# Fitting a nanobody to a HicA family toxin

A surface crowded with charged and polar side chains is awkward to bind. Every group that a binder covers gives up water and needs a suitable partner in return, while the nonpolar area comes in scraps: the stems of arginines and lysines, the faces of histidines, an occasional proline or leucine. That is the problem posed by this target, a type II toxin-antitoxin system HicA family toxin from the Terrabacteria group.

Target sequence (possibly one domain of the protein): MPELPVLNARQVIAALKTAGFEVIRQKGSHVRLQHPDGRTVTVPDHRGQDIGRGLLRKILRDAELSRDEFVSLLKK

The binder is a 119-residue nanobody that initially has no well-defined position on the toxin.

Starting nanobody: QVQLVESGGGLVQAGGSLRLSCAASGSILSNDDLGWYRQAPGKQRELVAAIDGEGDTDYADSVKGRFTISRDNAKNTVYLQMNSLKPGDTAVYYCNLLRIGDDWYINYWGQGTQVTVSS

Folding the sequences together gives this model.
């Protein structure tokens, strides 16, 4: 299986928005997003730092997005 | 592991007040982000109020000035004081605890408490 790409918080948030998630809370260095069906994810946004791959996998699990679905959303 | 149990819901007339409590079975850590969400039948779950570890709060526009979130970490409890209740506040209210580490996070959710506001 190819590894997940290295991404910053803005790229991850943009892909989640394309998948239908909306930002519902942004305080300090973290952004909380929720899909209309109740799925909730959190993305730390640390000044352009990359998202660790373990955290990205957790985010995708909570968003219920496969790796292939997520990678396709990055182009949008 | 943390279990969250909400209480304080019930039936109240419009204009009335309720205080919701959410008891955590484990410790609430100083960095935990705490919140209340609500879901009415046929509607999406929405954020009502949140409070972070520094005491910063956020409220839905529909409840600003009427609802107040607070936390008591020593008692492992988060509260929602709801004043000037309206029928549109009728929903199941859920407590949420978000814990974030360096490369992980965990959301804990309660099972909810019903709030019904009659006209």
């Amino acid at each position: 299986m190819p590894e997940l790409p290295v991404l910053n918080a803005r790229q991850v948030i943009a892909a989640l928005k394309t998948a239908g998630f909306e930002v519902i809370r942004q305080k300090g260095s973290h952004v909380r997003l929720q899909h209309p069906d109740g799925r909730t994810v959190t993305v730390p946004d640390h000044r352009g730092q990359d998202i660790g791959r373990g955290l990205l996998r957790k985010i995708l699990r909570d968003a219920e997005l496969s790796r292939d679905e997520f990678v396709s959303l990055l182009k949008k | 592991q943390v279990q969250l149990v909400e209480s304080g819901g019930g039936l109240v007339q419009a204009g009335g007040s309720l205080r919701l409590s959410c008891a955590a079975s484990g410790s609430i850590l100083s960095n935990d982000d705490l919140g209340w969400y609500r879901q009415a039948p046929g509607k999406q779950r929405e954020l009502v109020a949140a409070i972070d570890g520094e005491g910063d709060t956020d409220y839905a526009d529909s409840v600003k000035g009427r609802f107040t979130i607070s936390r008591d970490n020593a008692k492992n409890t988060v509260y929602l004081q709801m004043n000037s209740l309206k029928p549109g506040d009728t929903a199941v209210y859920y407590c949420n605890l978000l814990r974030i580490g360096d490369d992980w996070y965990i959301n804990y959710w309660g099972q909810g408490t019903q709030v019904t506001v009659s006209s």

All structures and binding effects here come from computation, not from experiment. Residues are numbered sequentially along each chain, not by an antibody scheme. Each mutant is built on and compared with the parent, meaning the best design up to that point.

## 1. Tyr105→His

Tyr105→His, in the nanobody's CDR3, is predicted to bind worse, so tyrosine stays. Histidine offers a smaller, more polar ring, but neither parent nor mutant settles into a reliable pose, and there are no trustworthy contacts to explain the difference.

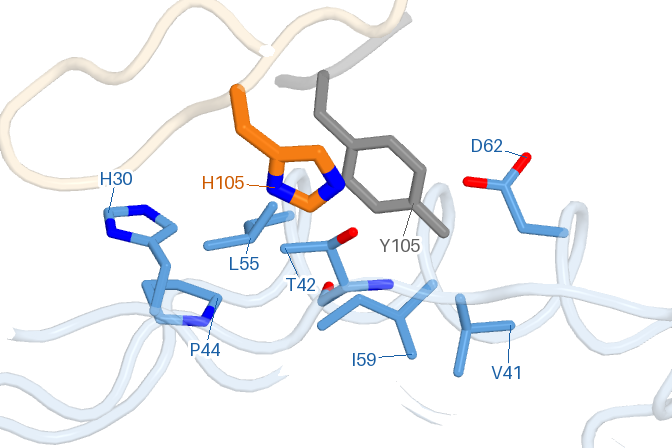
Tyr105→His with target residues including Thr42, Pro44, Leu55 and Asp62, showing the old side chain in gray, the new one in orange and the target's residues in blue. Each close-up shows one of several predicted models, with close polar atoms joined by dashes; the text goes by what most predictions agree on, which may be fewer bonds.

## 2. Asp58→Gln

Asp58→Gln, in CDR2, is expected to enhance affinity, and this mutant becomes the parent. Where the aspartate had no dependable placement, the glutamine lies against the target's Arg25 and hydrogen-bonds both to it and to the backbone of Ile24. An acid might seem the natural partner for arginine, but the amide reaches farther and can donate as well as accept hydrogen bonds, which probably suits this stretch of strand.

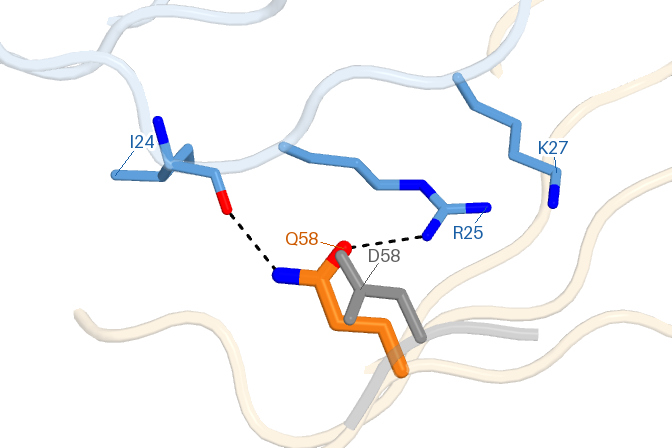
Asp58→Gln with the target's Ile24, Arg25 and Lys27.

## 3. Asp52→Met

The CDR2 replacement Asp52→Met brings a predicted loss. In the parent, the aspartate rests against the target's Lys27; with methionine, the complex can no longer be placed with confidence. A short acid is presumably a better neighbor for that lysine than a long, uncharged chain. Asp52 is retained.

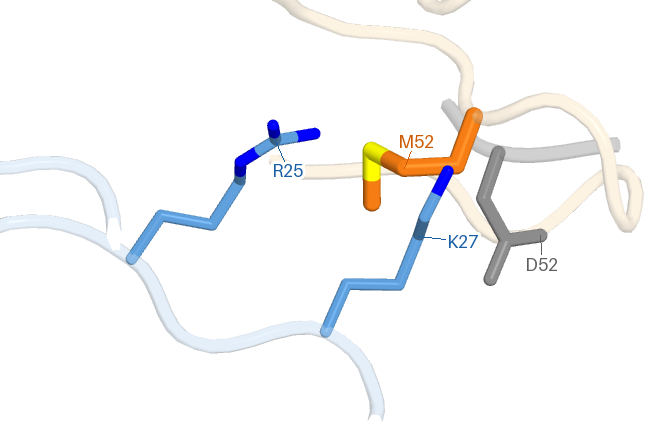
Asp52→Met with the target's Arg25 and Lys27.

## 4. Leu98→Lys

Leu98→Lys, in CDR3, is predicted to diminish binding sharply and is dropped. The leucine only grazes the target's Arg32 and Thr42, yet replacing it leaves the pose undefined. Even a lightly engaged position can be restrictive: lysine would put a positive charge near the arginine, probably in a spot with limited access to water.

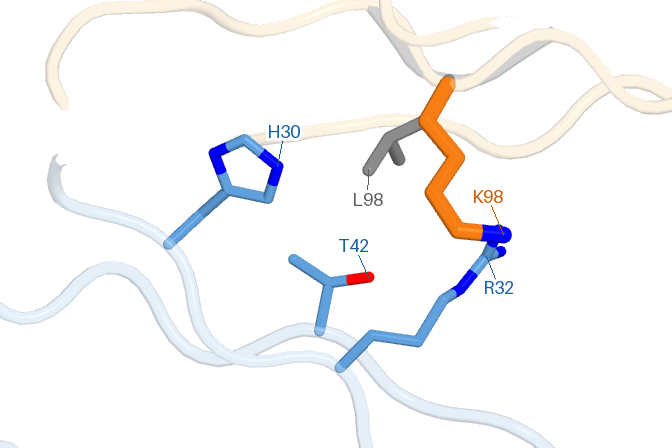
Leu98→Lys, laid onto the parent's pose, with the target's His30, Arg32 and Thr42.

## 5. Ala50→Glu + Asp52→Glu

Together, Ala50→Glu + Asp52→Glu are expected to reduce affinity greatly. In the parent these CDR2 residues sit against the target's Arg25 and Lys27, respectively, while the mutant has no reliable binding arrangement. The charges look complementary, so the longer side chains may simply lack room. The blame cannot be divided between the replacements, and neither is kept.

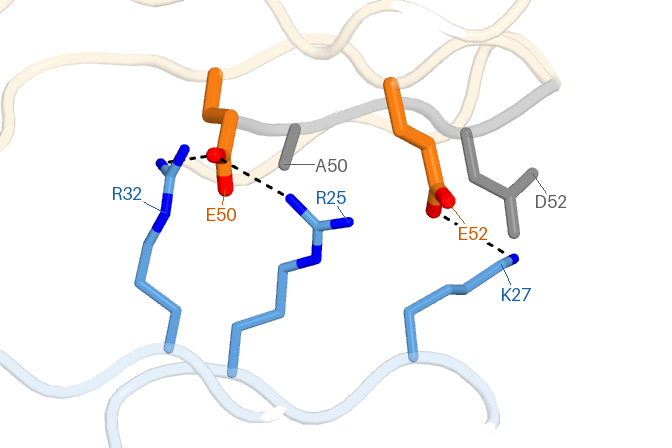
Ala50→Glu + Asp52→Glu with the target's Arg25, Lys27 and Arg32.

## 6. Asn107→Lys

For Asn107→Lys, in CDR3, the result is a large predicted loss. The asparagine hydrogen-bonds to the target's Arg32, whereas the lysine mutant finds no convincing pose. Lysine cannot accept a hydrogen bond from arginine and carries the same charge, so it probably turns an attraction into a repulsion. The parent stands.

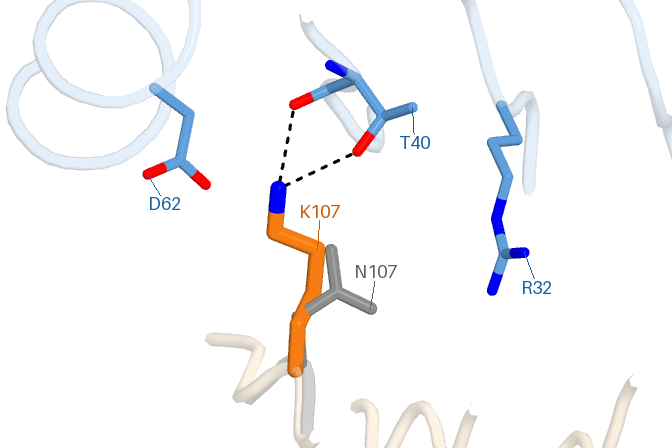
Asn107→Lys with the target's Arg32, Thr40 and Asp62.

## 7. Asp103→Gln

Asp103→Gln, in CDR3, is predicted to boost binding greatly and is carried forward. The aspartate merely brushes the target's Leu55, but glutamine hydrogen-bonds to the backbone of the target's Asp50 and Gly52. Its extra length and amide donor seem well matched to this loop.

The interface also fills out elsewhere. The nanobody's Asp33 and Leu98 come to rest on the target's His30, and framework Arg45 gains a backbone hydrogen bond to the target's Gln34. Anchoring CDR3 may help seat the whole binder.

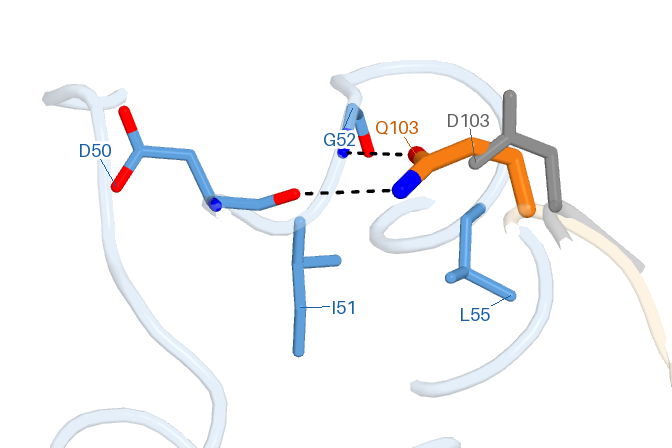
Asp103→Gln with the target's Asp50, Ile51, Gly52 and Leu55.

## 8. Leu98→Asp

Leu98→Asp is predicted to bind far worse, and leucine stays. Locally the aspartate looks attractive, forming a salt bridge with the target's Arg32 and both touching and hydrogen-bonding to Thr42. However, it gives up the leucine's contact with the target's His30.

Other contacts shift too. The nanobody's Asp33 moves from the target's His30 to Arg25, and its Tyr37 meets the target's Ile24. Meanwhile, binder residues Tyr105 and Asn107 lose, respectively, a contact with the target's Ile59 and a hydrogen bond to its Thr42. Since both charges fare badly at position 98, the likely need is nonpolar bulk, for which a salt bridge does not compensate.

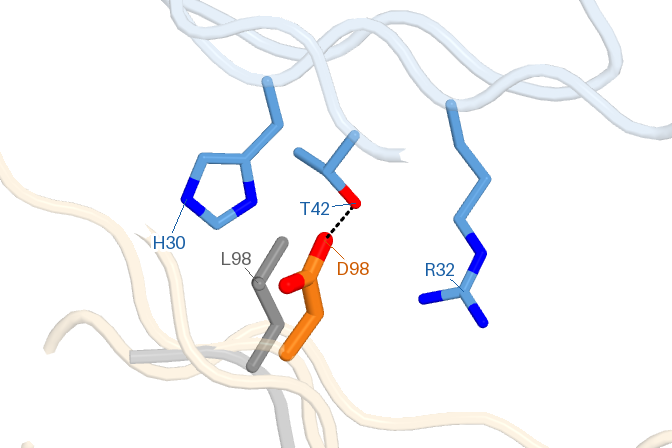
Leu98→Asp with the target's His30, Arg32 and Thr42.

## 9. Gln103→Phe

Gln103→Phe is expected to reduce affinity substantially and is not adopted. The ring cannot make the glutamine's hydrogen bonds to the target's Asp50 and Gly52 backbone, and it only skims the target's Gln49 and Leu55.

The nanobody's Asn31 and Asp33 pick up contacts with the target's Lys27, and its Asp102 gains a backbone hydrogen bond to the target's His46. Against that, the Asp52 salt bridge to the target's Lys27 disappears, as do the Asp33 and Arg45 contacts gained in mutant 7. The binder appears to shift once its anchor is gone.

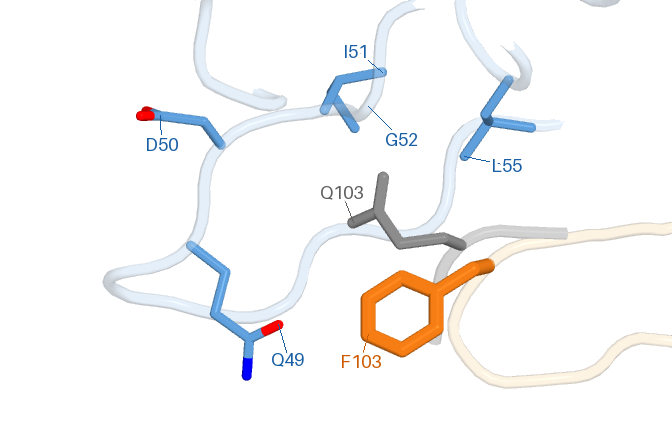
Gln103→Phe with the target's Gln49, Asp50, Gly52 and Leu55.

## 10. Asp102→Ile + Asn107→Asp

The CDR3 pair Asp102→Ile + Asn107→Asp yields a predicted gain and becomes the parent. Position 102 exchanges a hydrogen bond to the target's Gln49 for packing against His46 and Gln49. Position 107 exchanges hydrogen bonds to the target's Arg32 and Thr42 for a salt bridge with Arg32. The nanobody's Leu98 now also lies against that arginine, although Tyr105 loses touch with the target's Ile59.

Both replacements make chemical sense, one covering a histidine and the other pairing opposite charges, but this comparison cannot say which earns the gain.

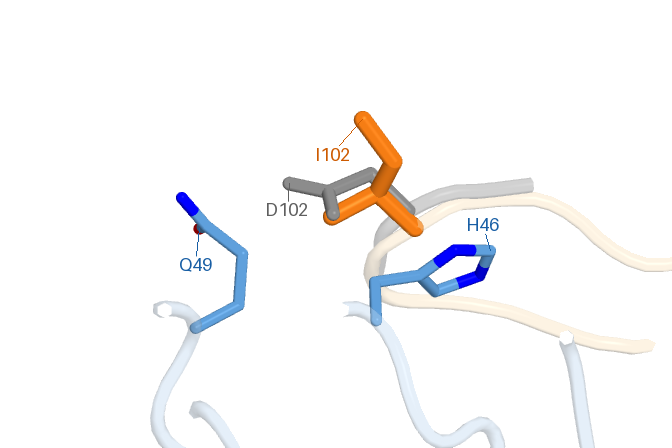
Asp102→Ile with the target's His46 and Gln49.

## 11. Asp56→Glu

With Asp56→Glu, in CDR2, predicted binding is essentially unchanged. Either acid makes only glancing contact with the target's Arg25 and Lys27. The charge is preserved and the extra methylene finds nothing new, as one might expect at the rim of an interface. The parent keeps Asp56.

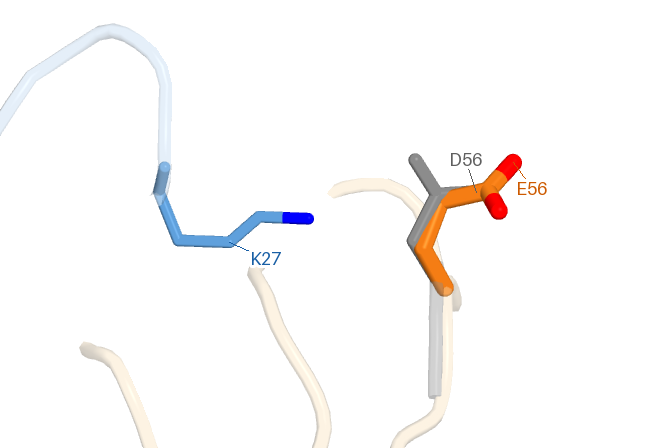
Asp56→Glu with the target's Lys27.

## 12. Ile51→Val + Asp107→Gly

Ile51→Val + Asp107→Gly is predicted to diminish binding, so the parent is unchanged. At the nanobody's position 51, in CDR2, either residue is only marginally in contact with the target's Arg25. Glycine at 107, however, forfeits the salt bridge to the target's Arg32 and makes no lasting contact of its own. That is the likelier cause, though an effect of valine within the nanobody cannot be excluded.

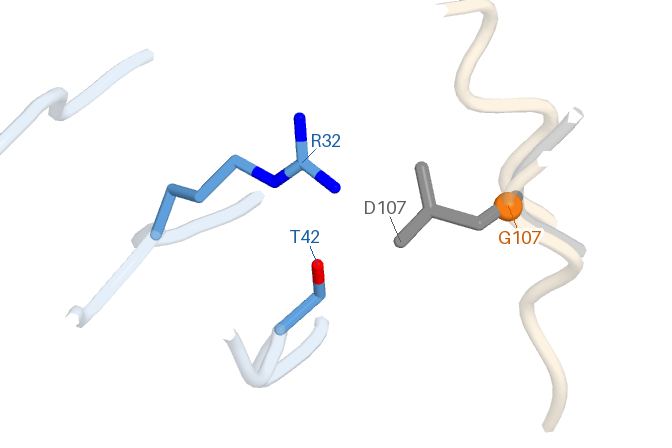
Asp107→Gly with the target's Arg32 and Thr42.

## 13. Gln103→Tyr + Tyr105→Met

A large predicted loss follows Gln103→Tyr + Tyr105→Met, and both are discarded. Like phenylalanine, tyrosine at 103 loses the hydrogen bonds to the target's loop backbone and hardly engages its Gln49 and Leu55. Methionine at 105 still covers the target's Thr42, Pro44, Leu55 and Lys58, but lacks the hydrogen bond to Asp62. The nanobody's Leu98 also slips off the target's Arg32. Given mutant 9, the ring at 103 could account for much of the loss, leaving the cost of methionine uncertain.

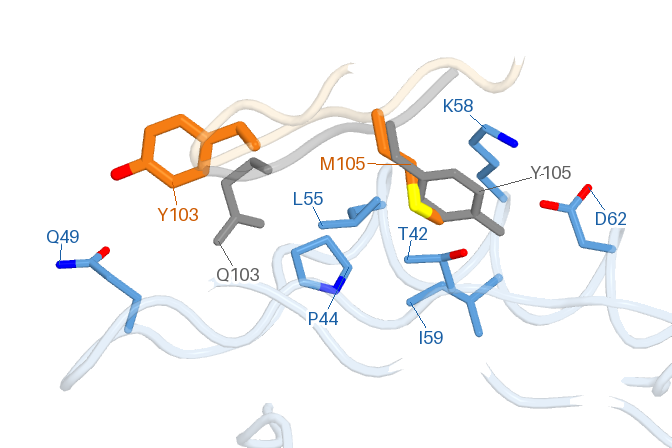
Gln103→Tyr + Tyr105→Met with target residues including Thr42, Pro44, Gln49, Leu55, Lys58 and Asp62.

## 14. Gln103→Asp

Gln103→Asp, which restores the starting residue, is predicted to bind worse. Aspartate keeps a hydrogen bond to the backbone of the target's Gly52 but not to that of Asp50, and the nanobody's neighboring Ile102 loses contact with the target's Gln49. A carboxylate can accept from a backbone NH but cannot donate to a carbonyl, so this shorter side chain probably does only part of the job. Glutamine remains.

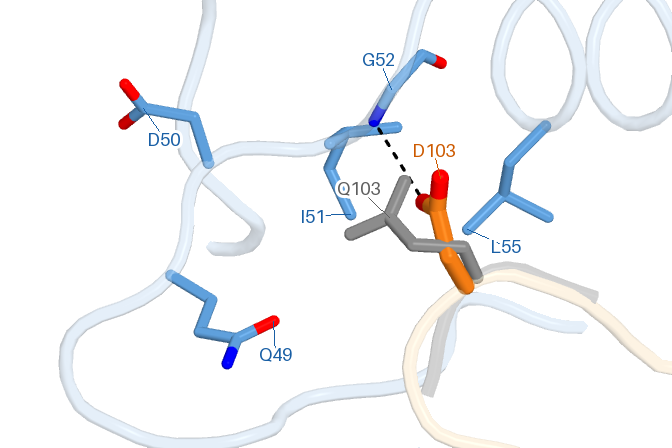
Gln103→Asp with the target's Gln49, Asp50, Gly52 and Leu55.

## 15. Asp52→Glu + Ile100→Tyr

Asp52→Glu + Ile100→Tyr is expected to reduce affinity, and neither replacement is retained. Despite keeping the charge, glutamate loses the salt bridge and close contact with the target's Lys27, only grazing it, Arg25 and His30. In CDR3, the isoleucine lies against the target's His30 and Pro44; tyrosine leaves the proline, contacts Ser29 and His30, and hydrogen-bonds to the latter.

The nanobody's Asp56 gains contact with the target's Lys27, but hydrogen bonds vanish between its Asn96 and the target's Arg32, and between its Gly101 backbone and the target's His46. Either larger side chain could be disturbing the fit.

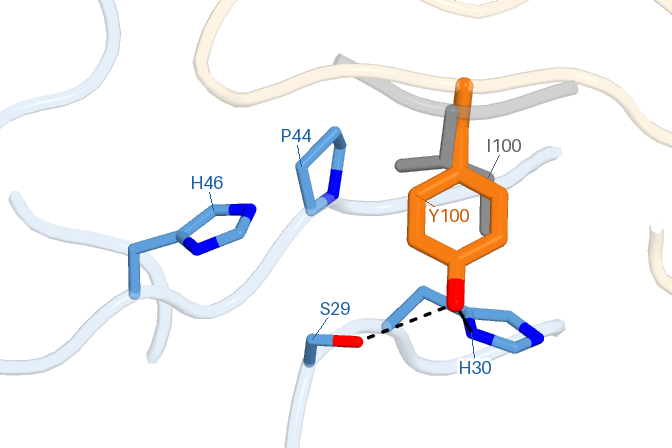
Ile100→Tyr with the target's Ser29, His30, Pro44 and His46.

## 16. Tyr105→Val + Asp107→Leu

Tyr105→Val + Asp107→Leu is predicted to bind much worse and is set aside. Valine still reaches the target's Thr42 and Lys58, but not Pro44, Leu55 or Asp62. Leucine replaces the salt bridge to the target's Arg32 with a faint touch. Both packing and polar partners are lost, and their separate costs are unknown.

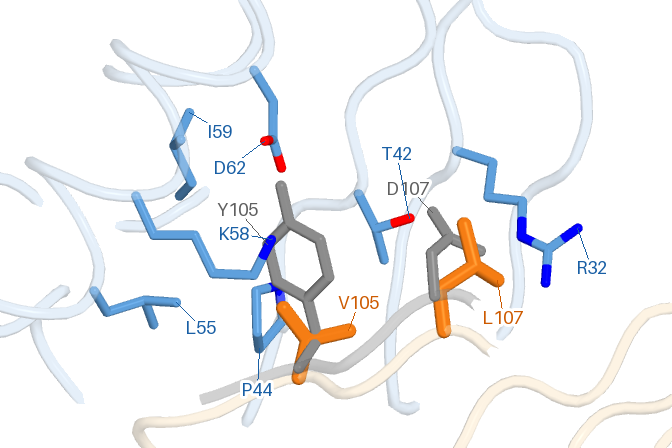
Tyr105→Val + Asp107→Leu with target residues including Arg32, Thr42, Pro44, Leu55, Lys58 and Asp62.

## 17. Leu98→Lys + Ile102→Val

Leu98→Lys + Ile102→Val produces a steep predicted loss, and the parent stands. There, the leucine sits against the target's His30, Arg32 and Thr42, and the isoleucine against its His46 and Gln49. The mutant has no credible pose. Lysine alone had a similar effect in mutant 4, so it is the main suspect, and we learn little about valine.

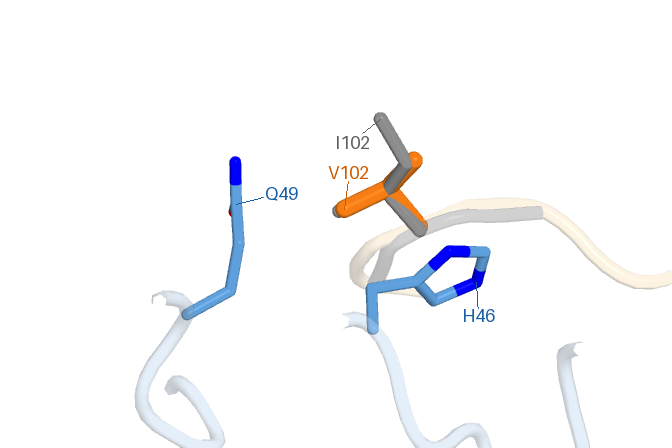
Ile102→Val with the target's His46 and Gln49.

## 18. Ile100→Met

Ile100→Met is predicted to diminish binding, so isoleucine is kept. Methionine preserves the contacts with the target's His30 and Pro44 and adds Ser29. Yet the target's Arg32 loses its hydrogen bond to the nanobody's Asn96, as in the tyrosine-containing mutant 15, and also its contact with Leu98. The compact, branched isoleucine may hold CDR3 in a shape that serves its neighbors better.

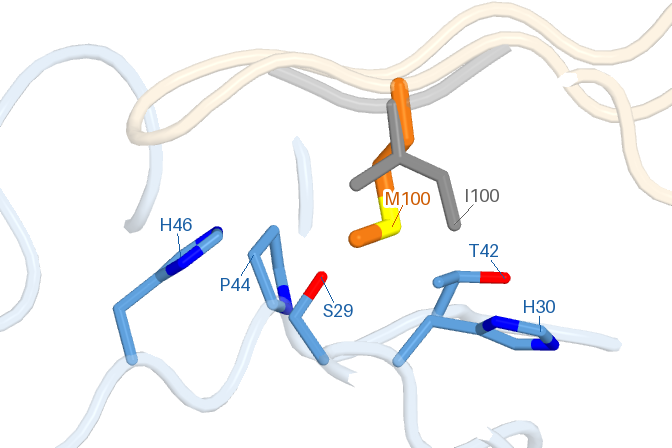
Ile100→Met with the target's Ser29, His30, Thr42, Pro44 and His46.

## What this target wants from a binder

The best design is mutant 10, carrying Asp58→Gln + Asp102→Ile + Gln103 in place of aspartate + Asn107→Asp. It is predicted to bind far better than the starting nanobody, with a confidently modelled interface.

Final nanobody: QVQLVESGGGLVQAGGSLRLSCAASGSILSNDDLGWYRQAPGKQRELVAAIDGEGDTQYADSVKGRFTISRDNAKNTVYLQMNSLKPGDTAVYYCNLLRIGIQWYIDYWGQGTQVTVSS

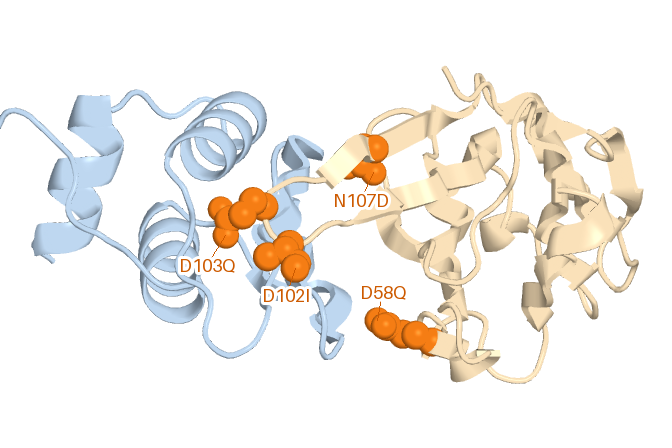
The whole final complex, with the target in pale blue, the binder in pale orange and the side chains that differ from the start as orange spheres.

The predictions favor glutamine where the target offers backbone to bond with: binder position 58 at the target's Ile24, and above all position 103 at the target's Asp50 and Gly52. Aspartate does less well at both, and aromatic rings fit poorly at 103.

They also favor aliphatic side chains along CDR3, with Leu98 over the target's His30, Arg32 and Thr42, Ile100 against its His30 and Pro44, and Ile102 against its His46 and Gln49. The binder's Tyr105 spans the target's Thr42, Pro44, Leu55 and Lys58 while hydrogen-bonding to Asp62. The evidence for Ile102, and much of that for Tyr105, comes from paired replacements.

Short acids suit the basic residues: the binder's Asp33, Asp52 and Asp107 pair with the target's Arg25, Lys27 and Arg32, respectively, although Asp33 is never varied. Also untested are the binder's Tyr37 and Asn96, which hydrogen-bond to the target's Arg32, and its framework Gln44 and Arg45, which meet the target's Pro36 and Gln34.

The predictions argue against lysine near the target's Arg32, either charge at binder position 98, and longer side chains at 52 and 100, and probably at 50. A new salt bridge or extra contact appears to help only if the surrounding interface stays in place.